Editing an antibody against a DUF1653 protein

The target is a DUF1653 domain-containing protein from the Patescibacteria group: MKSLEIGAVYRHYKGTKVKVLFEAIQSETKEHLVIYMHLEDGIIWARPKHMFLENIILDGKEIERFEKIEQEILIKPR

The starting antibody Fv, numbered sequentially along each chain, is: VH: EVQLVQSGAEVKKPGESLKISCKGSGYSFTSHWIGWVRQMPGKGLEWMGIIYPGNSDTRYSPSFQGQVTISADKSITTAYLQWSSLKASDTAMYYCARPRGSGGRSAFDLWGQGTLVTVSS VL: DIVMTQTPLSSPVTLGQPASISCRSSQSVELSPEDSFLSWLQQRPGQPPRLLIYEVLLQLSGVPDRFSGSGAGTDFTLKISRVEAEDVGVYYCMQTGEEPFTFGGGTKVEIK

Folding the sequences together gives this model.
């Protein structure tokens, strides 16, 4: 299973950027959750960890649902 | 093998009760929602409702609220759809289907083979 | 309720030619920036529905690459790049963004 990096920035396959804040455990189901913040609006979301880390098939190509990115390189305009 | 296997076809008369089943296997039954979809002869698909067997949280389409009962028995990994009094208009194919993952709003990636219910006087 | 409107109602196609199916929702089915609650189902004659595309764009594992989804907001499209005989059937769009979940009326794809 891919490891999650707390504090890292990821890019969703639709292009939105998020920062992973925490992991949590859902108390009733014991499901592991990723707690993350949308960088554009600051809204905080939760998603099952396995869904956050899963691969998807887009245009016949298997890619990451959320791809870890290097924040400084991608967000510095010229 | 991950699958949903439904009970066999039913021929009934108006006013009779009926309970049809959908057995899930090969996955964690209590960690997935399972829904029911009606297809009347020659018609499209209609969502009837959905249940989370882990806690029995049950949601109905307003069109089916009070018309059917959706339930589950997690000890035998089986969901049910039942009528207390069938009508001729209940003649249809009934599918059970499971959304992806643990969320009830995901696309339905697993479908049962269908149960044909025929209600005729 | 979110109304899903599909066009065309019937799509007769020559083998090997493309097909394009449109689905329009009465309101947005994209309830978060990451999640789109629009999927496409195929129902071959005499068979249960089968998921092809979920989240507007994503292919379910095992679905041929000739099936692709596109769209945003309230307008969505399923494309079959080269129709094969096994693609005959009825195609439905489905939204799961708001209860009650709703389907389009269906598009019949057939070989002419």
């Amino acid at each position: 299973m891919k490891s999650l990096e707390i504090g890292a920035v990821y890019r969703h396959y639709k292009g939105t950027k998020v920062k992973v804040l925490f992991e949590a455990i859902q108390s009733e189901t014991k499901e592991h959750l990723v707690i993350y913040m949308h960088l554009e609006d600051g809204i905080i979301w939760a998603r099952p960890k396995h869904m956050f880390l899963e691969n998807i098939i887009l245009d016949g190509k298997e890619i990451e649902r959320f791809e870890k990115i290097e924040q400084e390189i991608l967000i510095k305009p010229r | 093998e991950v699958q949903l296997v439904q009970s066999g076809a039913e021929v009934k008369k108006p006013g009779e009760s009926l309970k049809i089943s959908c057995k899930g296997s090969g996955y964690s039954f209590t960690s997935h929602w399972i829904g029911w979809v009606r297809q009347m002869p020659g018609k499209g698909l209609e969502w009837m409702g959905i249940i989370y067997p882990g806690n029995s949280d049950t949601r109905y389409s307003p069109s089916f609220q009070g018309q059917v009962t959706i339930s589950a028995d997690k000890s035998i990994t089986t969901a049910y759809l039942q009528w207390s009094s069938l009508k001729a208009s209940d003649t249809a194919m009934y599918y059970c289907a499971r959304p992806r993952g643990s969320g009830g709003r995901s696309a339905f990636d697993l479908w049962g083979q269908g149960t044909l219910v025929t209600v005729s006087s | 309720d979110i109304v899903m409107t599909q066009t065309p109602l019937s799509s007769p196609v020559t083998l090997g030619q493309p097909a394009s199916i449109s689905c329009r929702s009465s309101q947005s089915v994209e309830l978060s920036p990451e999640d789109s609650f629009l999927s496409w189902l195929q129902q071959r004659p005499g068979q249960p529905p089968r998921l092809l595309i979920y989240e507007v764009l994503l292919q379910l594992s095992g679905v041929p690459d000739r099936f692709s989804g596109s769209g945003a907001g309230t307008d969505f499209t399923l494309k079959i790049s080269r129709v094969e005989a096994e693609d005959v059937g009825v195609y439905y769009c489905m939204q799961t963004g708001e209860e009650p979940f709703t389907f389009g009326g269906g598009t019949k794809v057939e070989i002419k």

Every structure and binding outcome here is a computational prediction, not a measurement.

The first trial changes light-chain glutamate 55 to valine. The glutamate hydrogen-bonds to target Tyr13 and forms a salt bridge with target Arg65. What happens to binding? It is predicted to fall sharply. The antibody can no longer be placed reliably on the target, probably because valine's small, nonpolar side chain can replace neither interaction.

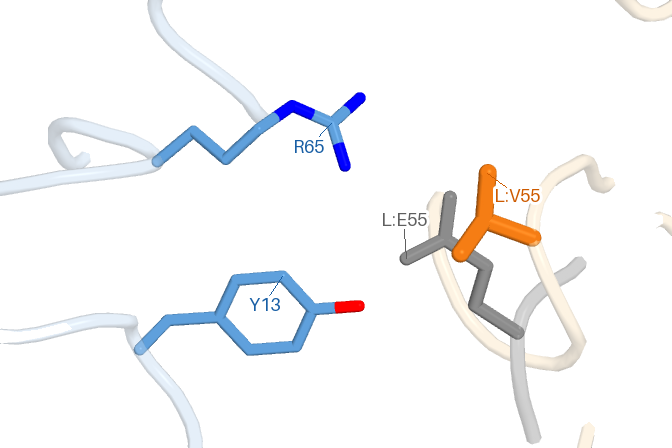
Light-chain glutamate 55 (gray) to valine (orange), with target Tyr13 and Arg65 in blue. The close-ups each come from a single predicted structure, whose polar contacts are dashed; the discussion ignores those that don't recur across predictions.

Next comes light-chain serine 36 to aspartate, where the serine hydrogen-bonds to target Lys14. Does this variant bind more poorly than the baseline, the best design so far? No, predicted binding is comparable, and the edit is not kept. Aspartate makes a salt bridge with the same lysine, apparently an even trade. Nearby, light-chain Glu34 gains a hydrogen bond to target Tyr36 but loses contact with target Phe66.

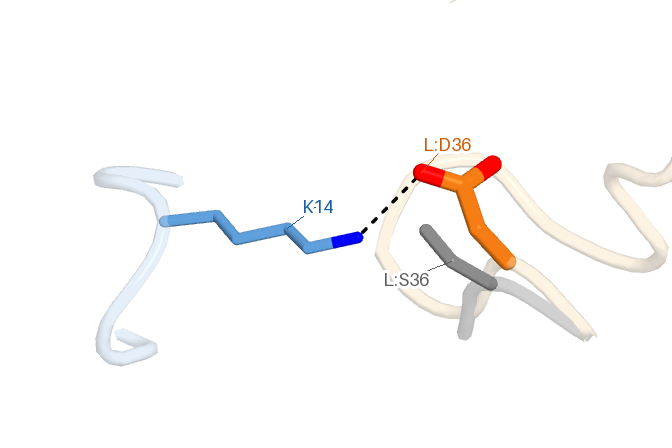
Light-chain serine 36 to aspartate, beside target Lys14.

Three edits now arrive together: heavy-chain asparagine 55 to threonine, heavy-chain glycine 103 to methionine and light-chain leucine 31 to proline. The asparagine and glycine have no stable contacts, and the leucine only grazes target Trp45. Is the result a stronger binder or a weaker one? It is predicted to be stronger, and all three edits enter the baseline.

Heavy-chain Met103 rests against target Pro48 and Met51, heavy-chain Thr55 brushes target Glu28 and Thr29, and light-chain Pro31 makes no lasting contact. Light-chain Glu30 gains a salt bridge with target Lys14 and light-chain Glu34 engages target Tyr36, while light-chain Pro33 leaves target His38. The methionine's hydrophobic packing is a plausible cause, but no edit is tested alone.

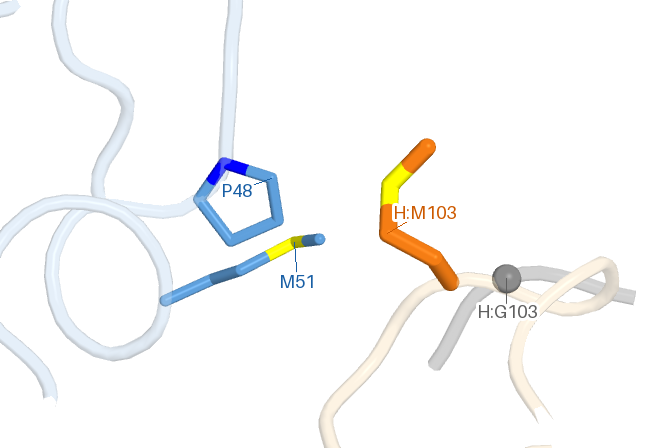
Heavy-chain glycine 103 to methionine, with target Pro48 and Met51.

The next edit is light-chain leucine 57 to methionine, at a residue that lies against target Leu58. How does binding respond? It likely goes down, so the leucine stays. Methionine touches the same target residue, and the contacts do not explain the loss.

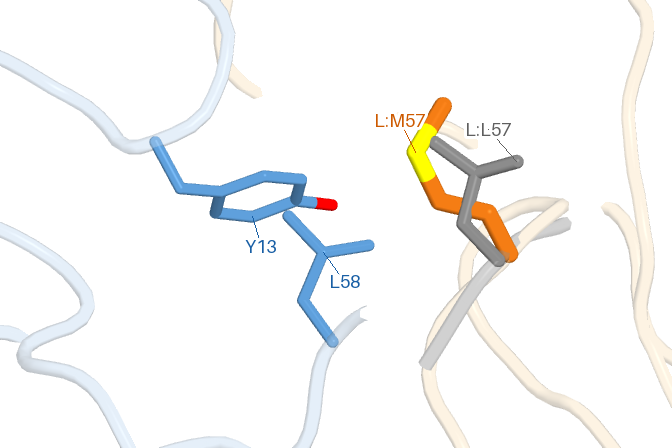
Light-chain leucine 57 to methionine, near target Tyr13 and Leu58.

Another trial combines three light-chain edits: leucine 58 to glutamine, leucine 60 to glutamine and serine 61 to isoleucine. The first leucine nestles against target Tyr13, Ile56 and Leu58, while the other two residues skim target Ile57. Is binding poorer than the baseline's? Yes, it is predicted to be far poorer. No dependable bound arrangement emerges. Lost hydrophobic packing may be responsible, though this trial cannot separate the edits.

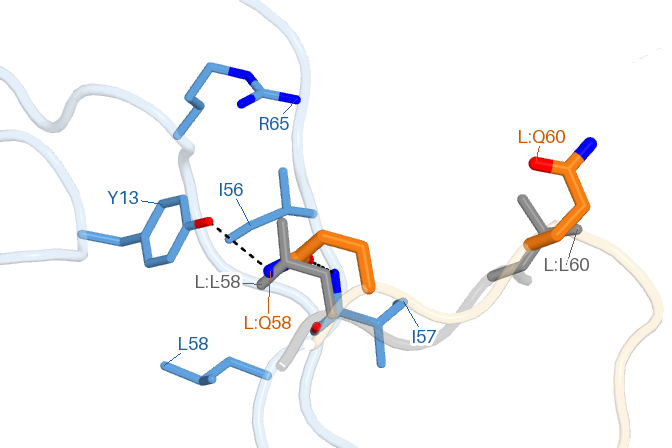
Light-chain leucines 58 and 60 to glutamine, with target Tyr13, Ile56, Ile57, Leu58 and Arg65.

Now light-chain leucine 58 to glutamine is tried alone, again at the contact with target Tyr13, Ile56 and Leu58. Does it strengthen or weaken binding? Modelled binding is far weaker, and the complex is again uncertain. This edit alone is enough for a large loss, probably because a polar amide suits that hydrophobic patch poorly.

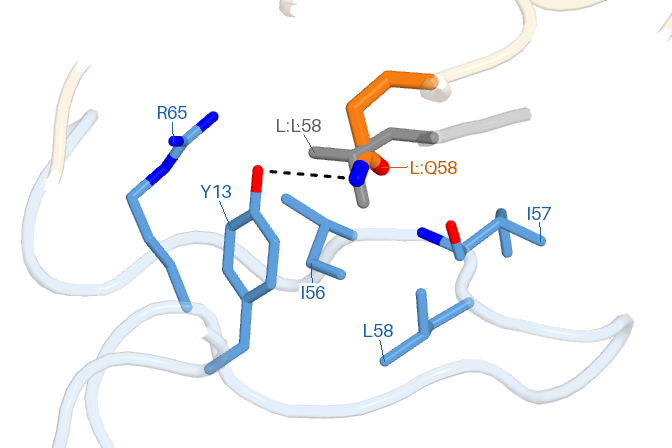
Light-chain leucine 58 to glutamine, among target Tyr13, Ile56, Ile57, Leu58 and Arg65.

Changing light-chain aspartate 35 to threonine replaces a salt-bridge partner of target Arg47. What happens to binding? It is expected to drop. Threonine hardly reaches the arginine. Neighboring light-chain Glu34 also trades its own salt bridge with that arginine for a backbone hydrogen bond and lets go of target Tyr36, although light-chain Pro33 regains target His38. Negative charge on this loop seems to suit the arginine.

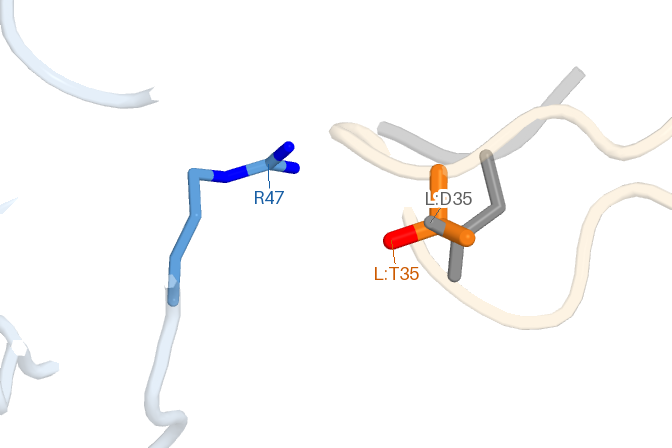
Light-chain aspartate 35 to threonine, beside target Arg47.

Next is light-chain glutamine 59 to arginine. The glutamine lies against target Ile57, shares a backbone-to-backbone hydrogen bond with it, and hydrogen-bonds to the backbone of target Gly60. Would a colleague be justified in expecting poorer binding? Yes, the prediction is much poorer. Arginine only brushes those two residues, and light-chain Glu34 loses its links to target Tyr36 and Arg47. The longer, charged side chain may prevent the backbones from pairing.

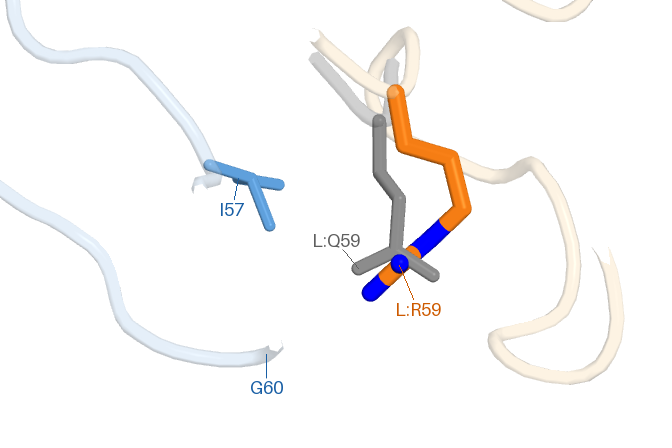
Light-chain glutamine 59 to arginine, with target Ile57 and Gly60.

The following trial changes heavy-chain arginine 100 to leucine. The arginine forms a salt bridge with target Glu54. Is the variant stronger or weaker than the baseline? Weaker, by prediction. Leucine finds no stable partner, and light-chain Glu34 again loses target Tyr36 and Arg47, while light-chain Pro33 regains target His38. Removing a charge pair with nothing in its place probably contributes.

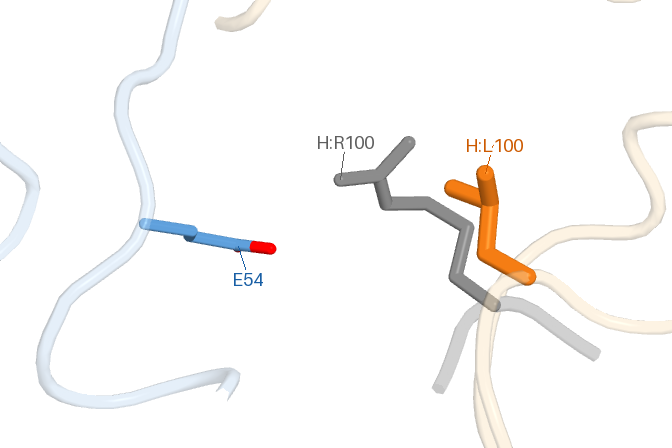
Heavy-chain arginine 100 to leucine, near target Glu54.

Light-chain glutamine 59 to leucine revisits the residue that holds target Ile57 and Gly60. Where does binding go? It likely goes down. Leucine keeps the packing and backbone pairing with target Ile57 but lacks the hydrogen bond to target Gly60. That would explain why it costs something, yet less than arginine does.

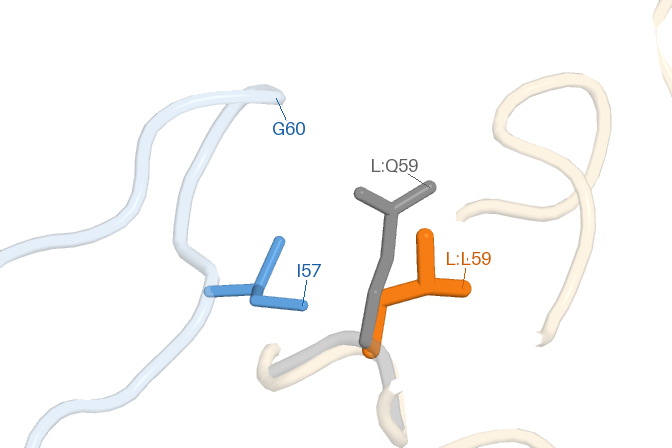
Light-chain glutamine 59 to leucine, with target Ile57 and Gly60.

Then comes light-chain leucine 58 to lysine, back at the patch of target Tyr13, Ile56 and Leu58. Does it bind more poorly than the baseline? Yes, computed binding is far worse, with no reliable placement on the target. As with glutamine, the likely problem is burying a side chain that prefers water, here one with a full charge.

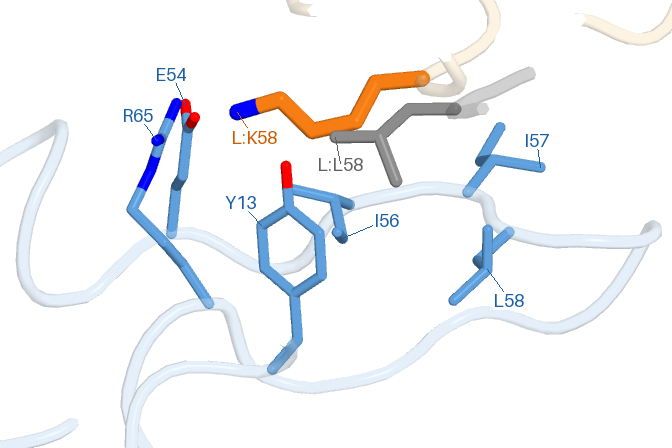
Light-chain leucine 58 to lysine, among target Tyr13, Glu54, Ile56, Ile57, Leu58 and Arg65.

Heavy-chain tyrosine 52 to phenylalanine alters a ring that sits against target Thr29. Is this a stronger binder or a weaker one? Neither: predicted binding is about equal, and the tyrosine stays. Phenylalanine makes the same contact, suggesting that the hydroxyl adds little here.

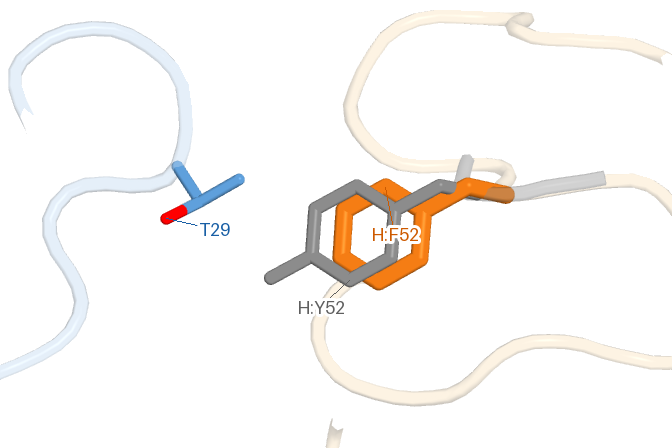
Heavy-chain tyrosine 52 to phenylalanine, beside target Thr29.

The next trial changes light-chain leucine 60 to glutamate. The leucine makes only a glancing contact with target Ile57. What happens to binding? It likely goes up, and the edit joins the baseline. Glutamate has no persistent partner on the target, so the contacts leave this gain unexplained.

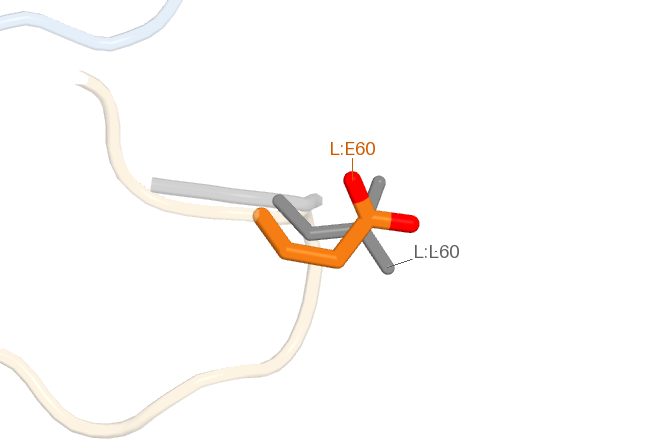
Light-chain leucine 60 to glutamate, with no target residue close enough to draw.

On this baseline, light-chain glutamine 59 to arginine is tried again, with the glutamine still bonded to target Ile57 and Gly60. Is binding poorer in this setting? Yes, the predicted loss is again large. Arginine gives up both hydrogen bonds. The contacts of light-chain Pro33 and Glu34 also shift, gaining target Thr16 but losing the salt bridge to target Arg47. An acidic neighbor apparently does not make arginine fit.

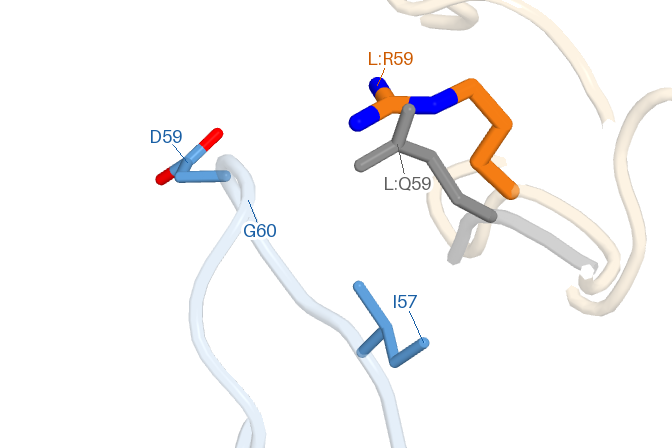
Light-chain glutamine 59 to arginine, with target Ile57, Asp59 and Gly60.

Heavy-chain glycine 101 to tyrosine changes a residue that just grazes target His50. Does binding become stronger or weaker? It is predicted to be stronger, and the edit is carried forward. Tyrosine lies against target Met51 and Glu54 and hydrogen-bonds to target Glu54 and Arg65. These gains seem to outweigh two losses: heavy-chain Arg100's salt bridge with target Glu54, and heavy-chain Thr55's contact with target Glu28.

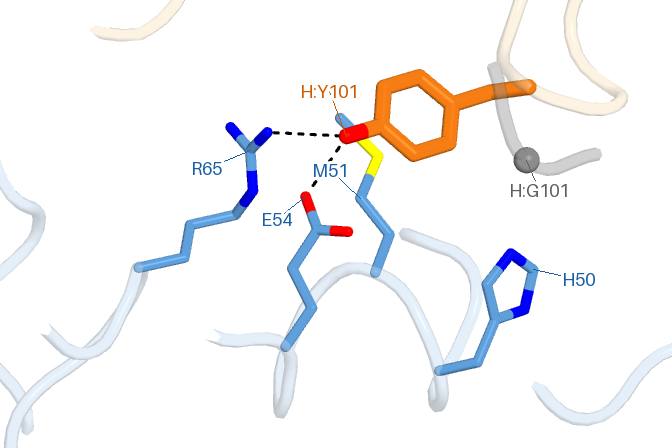
Heavy-chain glycine 101 to tyrosine, with target His50, Met51, Glu54 and Arg65.

Heavy-chain tyrosine 101 to tryptophan then replaces the ring that engages target Met51, Glu54 and Arg65. How does binding change? It likely falls. Tryptophan presses against target His50, Met51 and Glu54 but makes neither hydrogen bond, suggesting that a larger ring cannot make up for the missing hydroxyl.

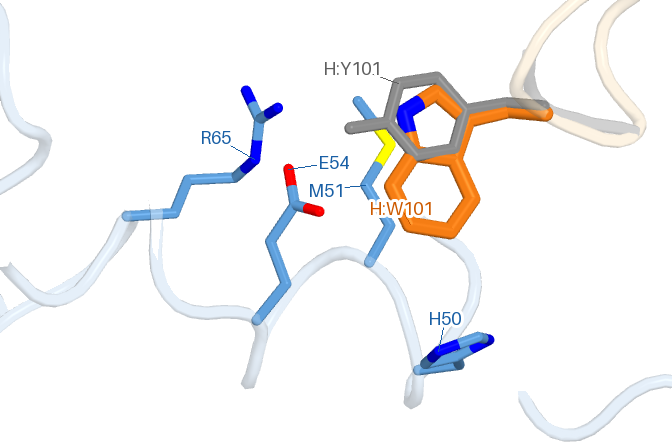
Heavy-chain tyrosine 101 to tryptophan, with target His50, Met51, Glu54 and Arg65.

Heavy-chain tyrosine 101 to asparagine starts from the same packing and hydrogen bonds. Does this variant bind more poorly than the baseline? Yes, according to the prediction. Asparagine keeps only the contact with target Met51, although heavy-chain Arg100 recovers its salt bridge. Asparagine is polar, but probably too short to reach tyrosine's hydrogen-bond partners.

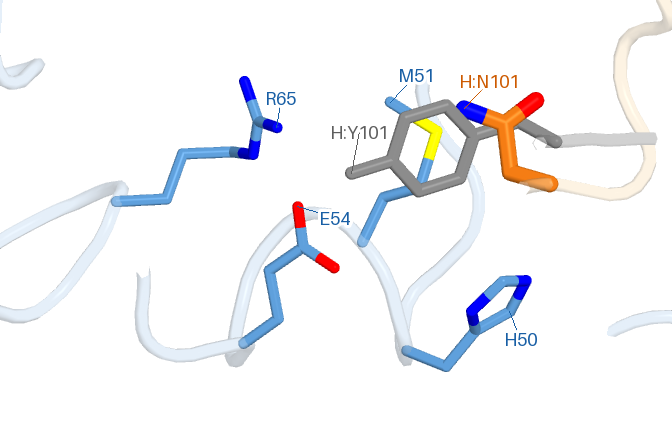
Heavy-chain tyrosine 101 to asparagine, with target His50, Met51, Glu54 and Arg65.

The best design overall carries heavy-chain Thr55, Tyr101 and Met103 with light-chain Pro31 and Glu60. Its interface is modelled with confidence, and it is predicted to bind far better than the start. Its sequence is: VH: EVQLVQSGAEVKKPGESLKISCKGSGYSFTSHWIGWVRQMPGKGLEWMGIIYPGTSDTRYSPSFQGQVTISADKSITTAYLQWSSLKASDTAMYYCARPRYSMGRSAFDLWGQGTLVTVSS VL: DIVMTQTPLSSPVTLGQPASISCRSSQSVEPSPEDSFLSWLQQRPGQPPRLLIYEVLLQESGVPDRFSGSGAGTDFTLKISRVEAEDVGVYYCMQTGEEPFTFGGGTKVEIK

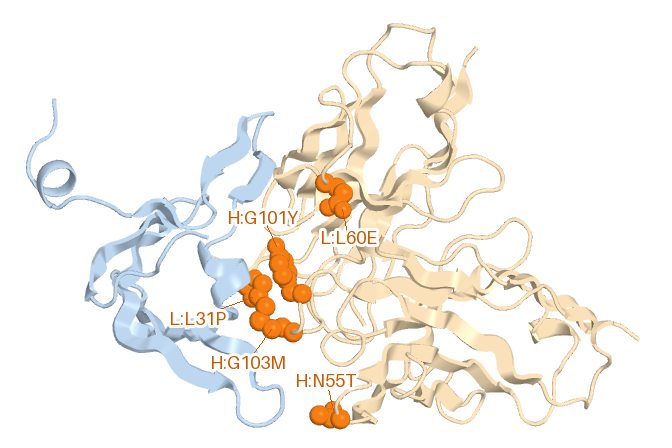
The final complex, with the target pale blue, the antibody pale orange and the side chains that differ from the start as orange spheres.

Against this target, the predictions favor keeping the core of the second light-chain binding loop. That means hydrophobic light-chain Leu58 against target Tyr13, Ile56 and Leu58, acidic light-chain Glu55 facing target Tyr13 and Arg65, and light-chain Gln59 bonded to the target's backbone. Light-chain position 57 does better with leucine than methionine. In the first light-chain loop, acidic residues suit target Arg47 and Lys14, though an extra aspartate at position 36 brings no clear gain.

On the heavy chain, the predictions favor tyrosine at 101, which both packs and hydrogen-bonds. Methionine at 103 may help by covering target Pro48 and Met51, and either tyrosine or phenylalanine serves at 52. Arginine beats leucine at 100, at least before the neighboring tyrosine arrives. The edits most to avoid are on the light chain: valine at 55, a polar or charged side chain at 58, and arginine at 59.